Substitutions in a nanobody against a bacterial DUF2442 protein

Target, a bacterial DUF2442 domain-containing protein: MSTLTKKPETVFATDVWFADSKLYVRLTEGREIGVPIDWYPRLRDASEEDLNNWRFIGLGQGIHWESLDEDLLVAGFLSA

Starting nanobody (both chains numbered sequentially): QVQLQESGGGLVQAGESLRLSCAASGGIDSIEEMGWFRQAPGKEREFVASIYVRDGKPYAMDFVKGRFTISRDNSKNTLYLQMNSLKPEDTAVYYCAAMDGVEVYKGREGQYYWGQGTQVTVSS

Folding the sequences together gives this model.
Amino acid sequence: MSTLTKKPETVFATDVWFADSKLYVRLTEGREIGVPIDWYPRLRDASEEDLNNWRFIGLGQGIHWESLDEDLLVAGFLSA
Amino acid sequence: QVQLQESGGGLVQAGESLRLSCAASGGIDSIEEMGWFRQAPGKEREFVASIYVRDGKPYAMDFVKGRFTISRDNSKNTLYLQMNSLKPEDTAVYYCAAMDGVEVYKGREGQYYWGQGTQVTVSS
């Protein structure tokens, strides 16, 4: 468990991108977490246009791809 | 700068309902999303539900689906959380939150605003 003295009480996503066959998420506390895109078949099989069509949901607790009907939670990245 | 004021908390019995309100004032034109977090004693603050201001699309955690309903009255700039079938586990301080501009948020200069909290206590 990381120990943070004055970080926000809740960790939110602040950026999302794709590189090297991975999905990356940047968090408010500064971490950048990358996971293999192969874990998410709808993302893996999507066009670049559809992959870039995302938005934050839940005040940064999740990421939603509208055209793919896919939601990912920040907590899922932290527990993996 | 945005100010958020919660109300509607109180002491209720398990199985009863409460409706929380959050009045927003100040520079609210840039707010893109509003929602509720809660924090039980000794625990970290956790997300409950949110709603997009422009299209009203809600998002809620599985542990509250079917029991809590989030809504917003645009004419009053007021966010609501209708809490039905309350359980002792729902006991917490409930915080209203707002986030301005998606583009500002993605640029890491986004601003989160928090209310002072309203206590909800559910006795068995």
């Amino acid at each position: 468990m990381s120990t943070l003295t004055k970080k926000p009480e809740t960790v939110f996503a602040t950026d999302v991108w794709f590189a090297d066959s991975k999905l990356y998420v940047r968090l408010t506390e500064g971490r950048e977490i990358g996971v293999p895109i192969d874990w998410y078949p709808r993302l893996r099989d999507a066009s670049e246009e559809d992959l870039n069509n995302w938005r934050f949901i839940g005040l940064g607790q999740g990421i939603h791809w509208e055209s793919l009907d896919e939601d990912l939670l920040v907590a899922g990245f932290l527990s993996a | 700068q945005v100010q958020l004021q919660e109300s509607g908390g109180g002491l209720v019995q398990a199985g009863e309902s409460l409706r929380l309100s959050c009045a927003a004032s100040g520079g609210i034109d840039s707010i893109e999303e509003m929602g509720w977090f809660r924090q039980a004693p000794g625990k970290e603050r956790e997300f409950v539900a949110s709603i997009y201001v422009r299209d009203g699309k809600p998002y809620a955690m599985d542990f509250v689906k079917g029991r809590f309903t989030i809504s917003r009255d645009n004419s009053k700039n007021t966010l609501y959380l209708q809490m039905n079938s309350l359980k002792p586990e729902d006991t917490a301080v409930y915080y209203c939150a707002a986030m301005d501009g998606v583009e500002v948020y993605k640029g890491r200069e986004g601003q989160y605003y928090w209310g002072q909290g309203t206590q909800v206590t559910v006795s068995s």

Every structure here, and every gain, loss or tie in binding, is a computational estimate rather than a measurement.

1. The first mutant combines E33->Q in the binder's CDR1, Y52->W in CDR2 and K106->R in CDR3. The starting design, our current lead, has no reliable placement on the target, so these residues have no assignable partners. The mutant is predicted to keep about the same affinity. It has no settled pose either, and is set aside.

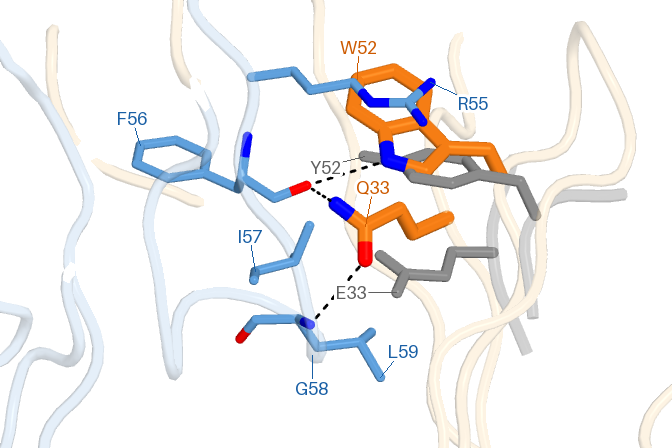
E33->Q and Y52->W near target R55 to L59, with old side chains gray, new ones orange and target residues blue. These views use one predicted model apiece and draw its polar contacts as dashes; some don't hold up in repeat predictions, and the text doesn't count them.

2. Next is R108->K alone in CDR3, again with no known contacts for the old residue. Versus the current lead, this is probably an equally good binder. The lysine keeps the positive charge and finds no consistent partner, and the lead stands.

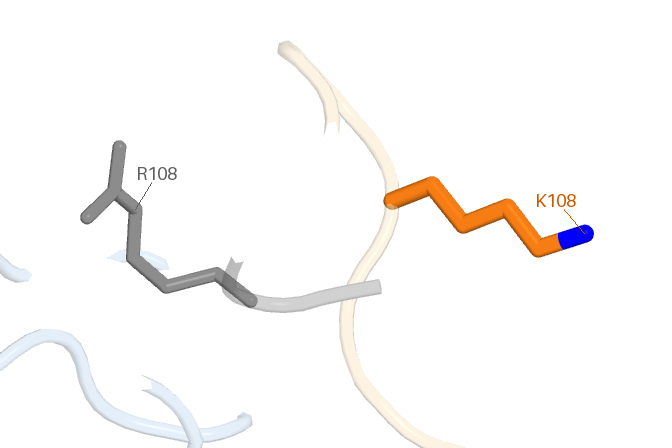
R108->K, with the old binder overlaid on the new pose and no target residue near enough to draw.

3. R108->K now comes with G35->I in CDR1 and K57->A in CDR2, still on the undocked starting design. Binding-wise, the mutant is predicted to be impaired, and it is dropped. With no trustworthy pose before or after, contacts cannot explain the loss.

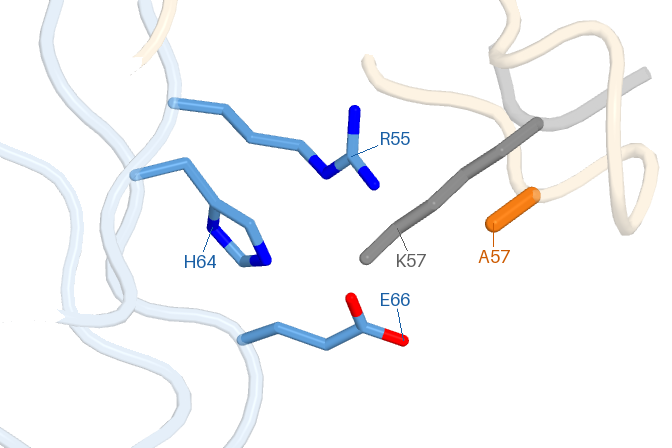
K57->A with target R55, H64 and E66.

4. G101->V puts a branched hydrophobic side chain into CDR3, where the glycine has no defined partner. This mutant is predicted to bind the target far better and becomes the current lead. The complex now has a credible pose, with V101 against target F56. The valine probably helps by covering that aromatic ring, and perhaps by stiffening the loop.

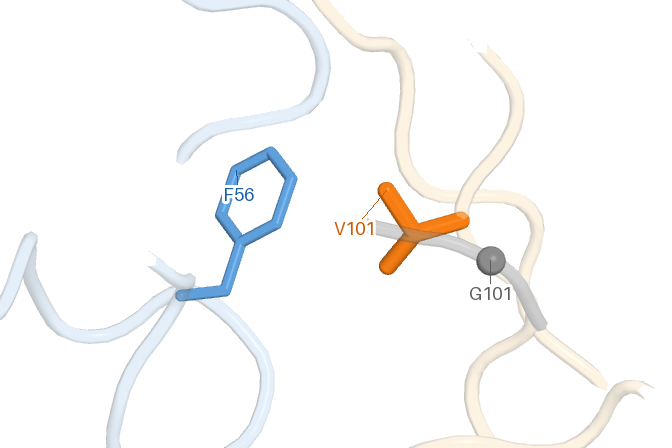
G101->V with target F56, the old binder overlaid on the new pose.

5. This mutant changes a run of CDR3: R108->K, E109->R and G110->A. R108 lies on target W54 and hydrogen-bonds to the backbone of target N52 and W54, while E109 sits against the like-charged target D15. The main chains of R108 and G110 pair with target V16 and T14. According to the prediction, the substitutions make the binder better at holding the target, and all are carried forward. R109 forms a salt bridge with D15, A110 reaches target F56, and K108 keeps the arginine's contacts except that to N52. Turning repulsion into attraction is an appealing explanation, though no mutant isolates it.

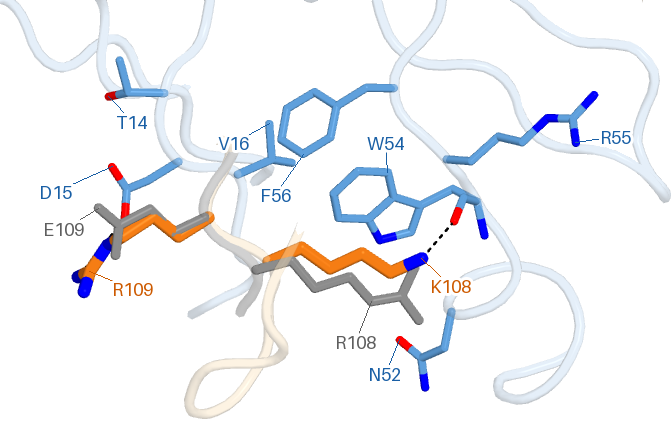
R108->K and E109->R with target T14 to V16, N52 and W54 to F56.

6. A98->S adds a hydroxyl to a CDR3 residue that only grazes target L59. The model returns essentially unaltered binding, so the lead stays. The serine is just as peripheral, and a new contact between binder Y112 and target T14 makes no evident difference.

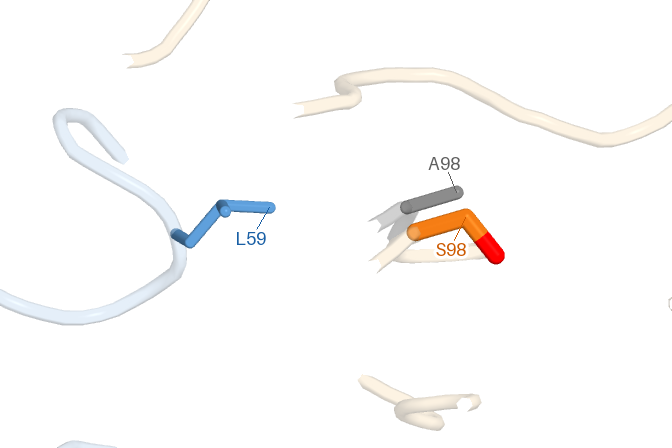
A98->S with target L59.

7. Here E32->D in CDR1 joins D100->T and K106->G in CDR3. E32 brushes target R55 and F56, D100 has no regular partner, and K106 pairs backbone to backbone with target F18. The mutant is expected to keep its affinity, and the lead is unchanged. D32 and T100 make no lasting contact, while G106 preserves the F18 bond, which needs no side chain.

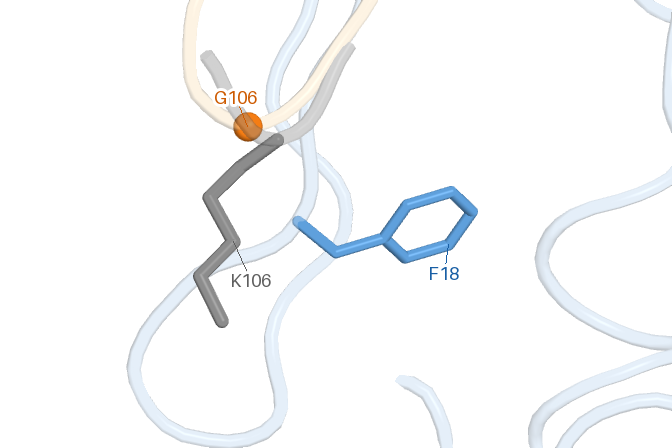
K106->G with target F18.

8. The next mutant carries E32->Q, G35->V and R109->N. E32 lightly touches target R55 and F56, G35 skims target L59, and R109 is salt-bridged to target D15. Versus the current lead, it is probably a much weaker binder, and it is discarded. The pose is no longer reliable. Asparagine cannot supply the charge for D15, and valine may crowd L59, but the effects cannot be separated.

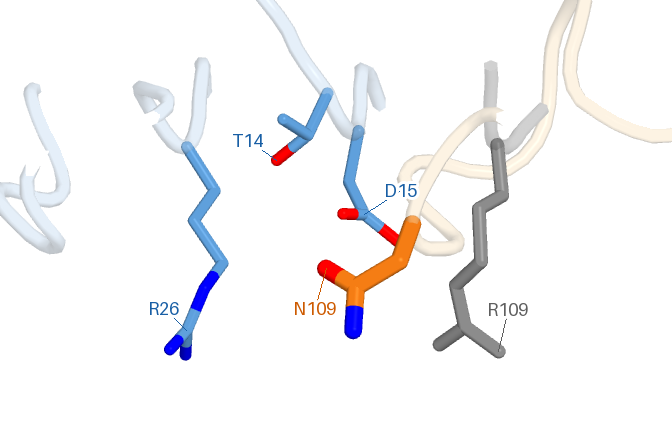
R109->N with target T14, D15 and R26, the mutant overlaid on the earlier pose.

9. E33->V, Y59->V and A110->H touch each of the CDRs. E33 lies along target I57 to L59, hydrogen-bonding to the backbone of G58 and L59. Binder Y59 rests on target I57 and G58, and A110 pairs with target T14 beside F56. Predicted binding is severely impaired, and the lead stays. No dependable pose remains. Valine cannot reproduce the glutamate's hydrogen bonds or the tyrosine's broad surface, and histidine may be too large at 110; any of these could be responsible.

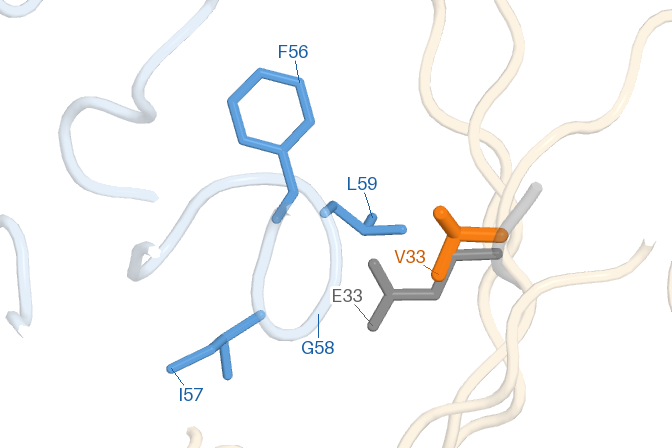
E33->V with target F56 to L59.

10. Back in CDR3, we have Y105->R, G107->S and R109->K. Y105 grazes target W17, G107 grazes target V16 and W17, and R109 bridges to target D15. The mutant is predicted to bind worse and is not kept. R105 has no stable partner, S107 presses on W17, and K109 touches D15 without the salt bridge. Binder K106 also loses its bond to target F18, suggesting that a side chain at 107 disturbs the strand pairing.

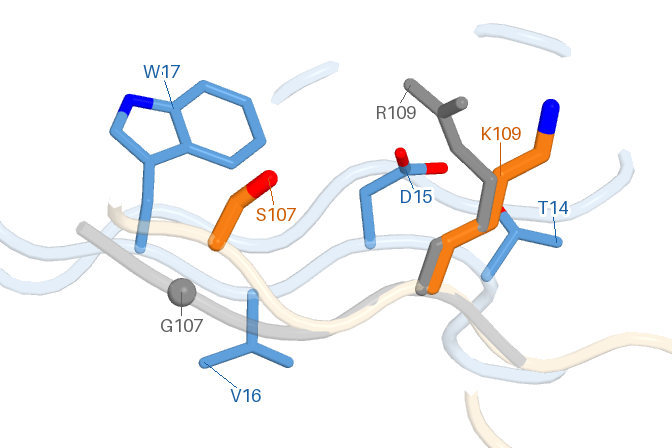
R109->K and G107->S with target T14 to W17.

11. This mutant combines E33->D, G35->S and Y105->I. E33 spans target I57 to L59, while G35 and Y105 are in marginal contact with target L59 and W17, respectively. By the prediction, it is worse at holding the target, so the lead stands. The shorter D33 reaches only L59, S35 packs against that leucine, and I105 makes no steady contact. Binder D55 loses its salt bridge to target R55. New packing elsewhere, including on target A13 and W17, apparently does not compensate.

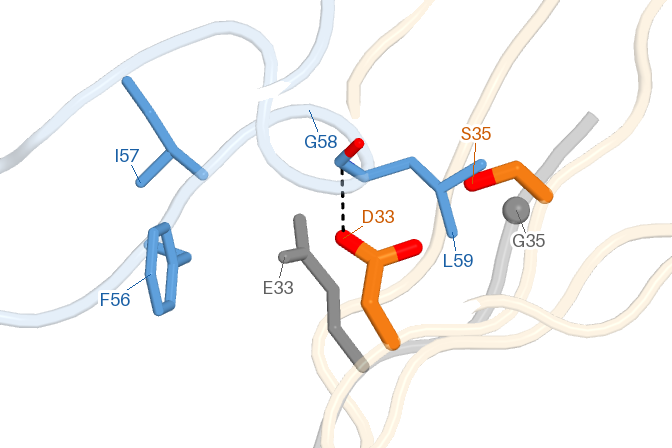
E33->D and G35->S with target F56 to L59.

12. Now come K57->R, G107->Q and R109->F. Binder K57 is near the like-charged target R55, G107 sits lightly by target V16 and W17, and R109 pairs with target D15. The computed result is greatly impaired binding, and the mutant is dropped. R57 gains a salt bridge to target E66 and Q107 lies on W17, but F109 offers D15 no charge. The bond from binder K106 to target F18 again disappears. Damage along this strand probably outweighs the new ion pair.

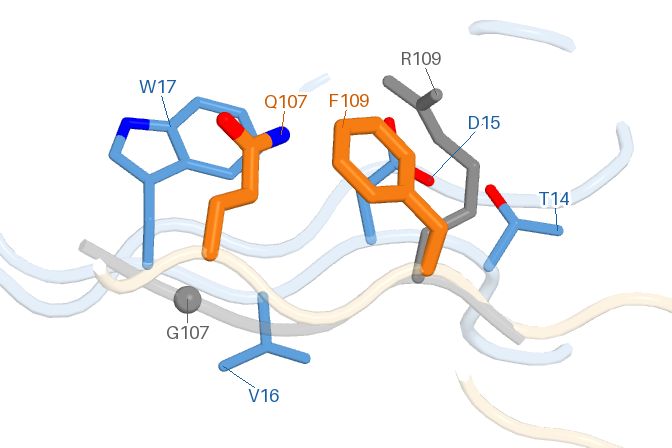
R109->F and G107->Q with target T14 to W17.

13. S50->Y and D55->S in CDR2 accompany Y112->F in CDR3. S50 contacts target L59, D55 bridges to target R55, and Y112 lies on target F12 and L59 while hydrogen-bonding to the backbone of target A13. The mutant is predicted to lose affinity and is set aside. F112, lacking the hydroxyl, gives up A13 and F12 and sits on target L59 and G60. Y50 covers target G58 and L59, possibly displacing binder E33 and F47, which lose G58. S55 has no partner, although E33 takes over the bridge to R55.

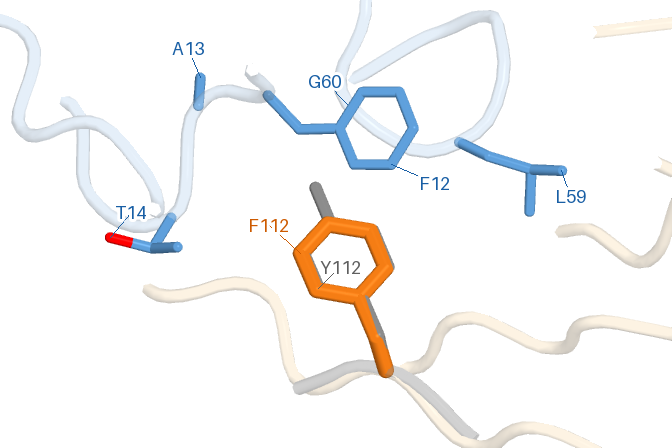
Y112->F with target F12 to T14, L59 and G60.

14. The next set is S50->A, A98->V and Y112->R. S50 rests on target L59, A98 just reaches it, and Y112 contacts target F12, A13 and L59. Versus the current lead, this is probably the stronger binder, and it takes over with all its substitutions. R112 keeps the F12 packing and hydrogen-bonds to the backbone of both A13 and L59, while A50 and V98 only brush L59. Binder K57 gains a salt bridge to target E66, Y59 a bond to target G58, and K108 contact with target F56. Binder E33 lets go of G58, and F47 of target Q61. Arginine's reach and hydrogen-bond donors plausibly help, though the credit belongs to the set.

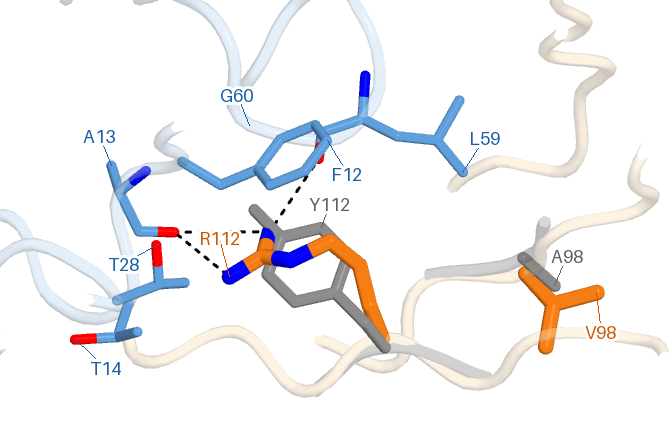
Y112->R and A98->V with target F12 to T14, T28, L59 and G60.

15. This mutant carries Y52->Q, K106->G and R112->H. Y52 lies against target R55 and bonds to the backbone of target F56, K106 pairs with target F18, and R112 links target A13 and L59. Binding-wise, it is predicted to be badly impaired, and the lead stays. Q52 keeps the hydrogen bond but loses the R55 packing, and H112 retains F12 and L59 but misses A13. Binder Y59 loses its G58 bond and K108 its F56 contact, though E33 regains target I57 and G58. G106 still pairs with F18 and was tolerated in mutant 7, so suspicion falls on 52 and 112.

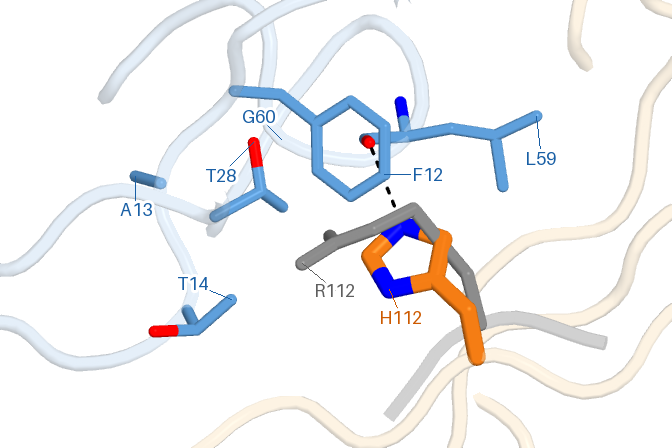
R112->H with target F12 to T14, T28, L59 and G60.

16. G35->R stands alone, at the CDR1 glycine that skims target L59. The mutant is predicted to bind far worse and is discarded. It has no reliable pose, probably because a long, charged side chain cannot fit beside the leucine. The isoleucine, valine and serine mutants at 35 also fared worse, though each had other substitutions.

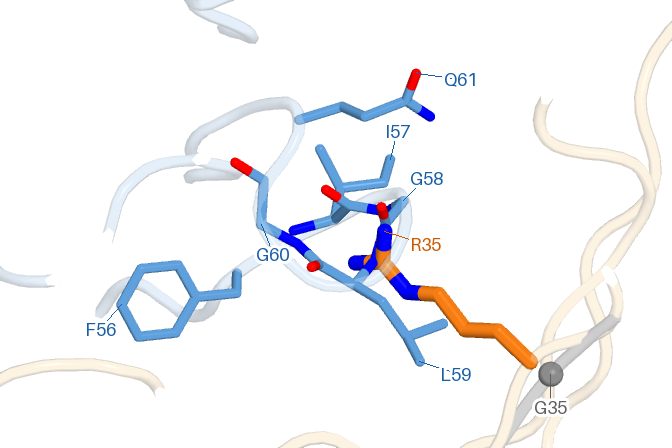
G35->R with target F56 to Q61, the mutant overlaid on the earlier pose.

17. Here the substitutions are E33->D, Y52->D and G107->Q. E33 packs and hydrogen-bonds at target L59, Y52 engages target R55 and F56, and G107 grazes target V16 and W17. The prediction has this binder much worse at holding the target, and the lead stands. D33 keeps its L59 contacts, D52 trades the tyrosine's interactions for a salt bridge to R55, and Q107 contacts target D15 and W17. The bridge from binder K57 to target E66 goes, as does the bond from K106 to target F18. The new polar contacts seem a poor exchange.

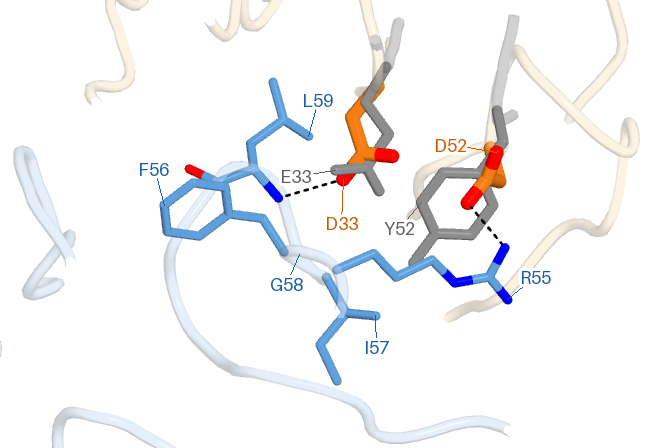
E33->D and Y52->D with target R55 to L59.

The best design is mutant 14, which carries S50->A, A98->V, G101->V, R108->K, E109->R, G110->A and Y112->R. It has a confidently modelled interface and is predicted to bind far better than the start.

Final nanobody: QVQLQESGGGLVQAGESLRLSCAASGGIDSIEEMGWFRQAPGKEREFVAAIYVRDGKPYAMDFVKGRFTISRDNSKNTLYLQMNSLKPEDTAVYYCAVMDVVEVYKGKRAQRYWGQGTQVTVSS

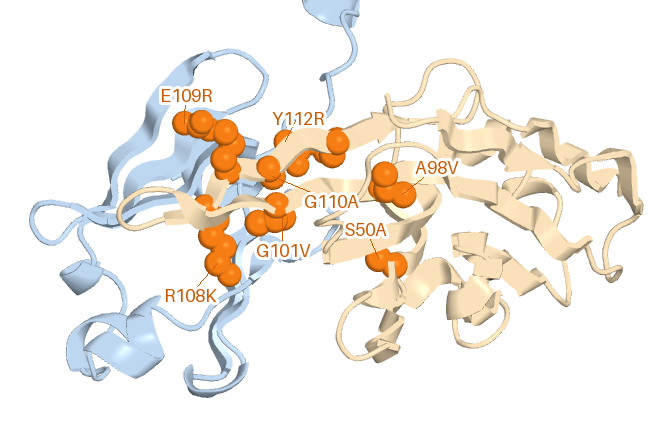
The final complex, target pale blue and binder pale orange, with side chains that differ from the start as orange spheres.

The predictions favor a CDR3 that runs along the target's T14 to F18 strand, pairing through the main chain at binder 106, 108 and 110. They favor arginine at 109 opposite target D15, and glycine at 107, since every mutant replacing it lost the neighbouring F18 bond. Target F56 wants nonpolar cover, most clearly from V101, along with M99, A110 and the aliphatic stem of K108.

Around target F12 and L59, the preferred binder offers framework F37 and W114 for packing, and a long hydrogen-bond donor at 112 that reaches the backbone of target A13. Along target R55 to L59, it keeps glutamate at 33 and tyrosines at 52 and 59, with D55 facing target R55 and K57 facing target E66. Binder positions 32, 98, 100 and 106 appear more forgiving. The things to avoid are a side chain at 35 or 107, an acidic or neutral residue at 109, and shorter replacements at 33, 52 and 112, bearing in mind that only G101->V and G35->R shifted predicted binding as single substitutions.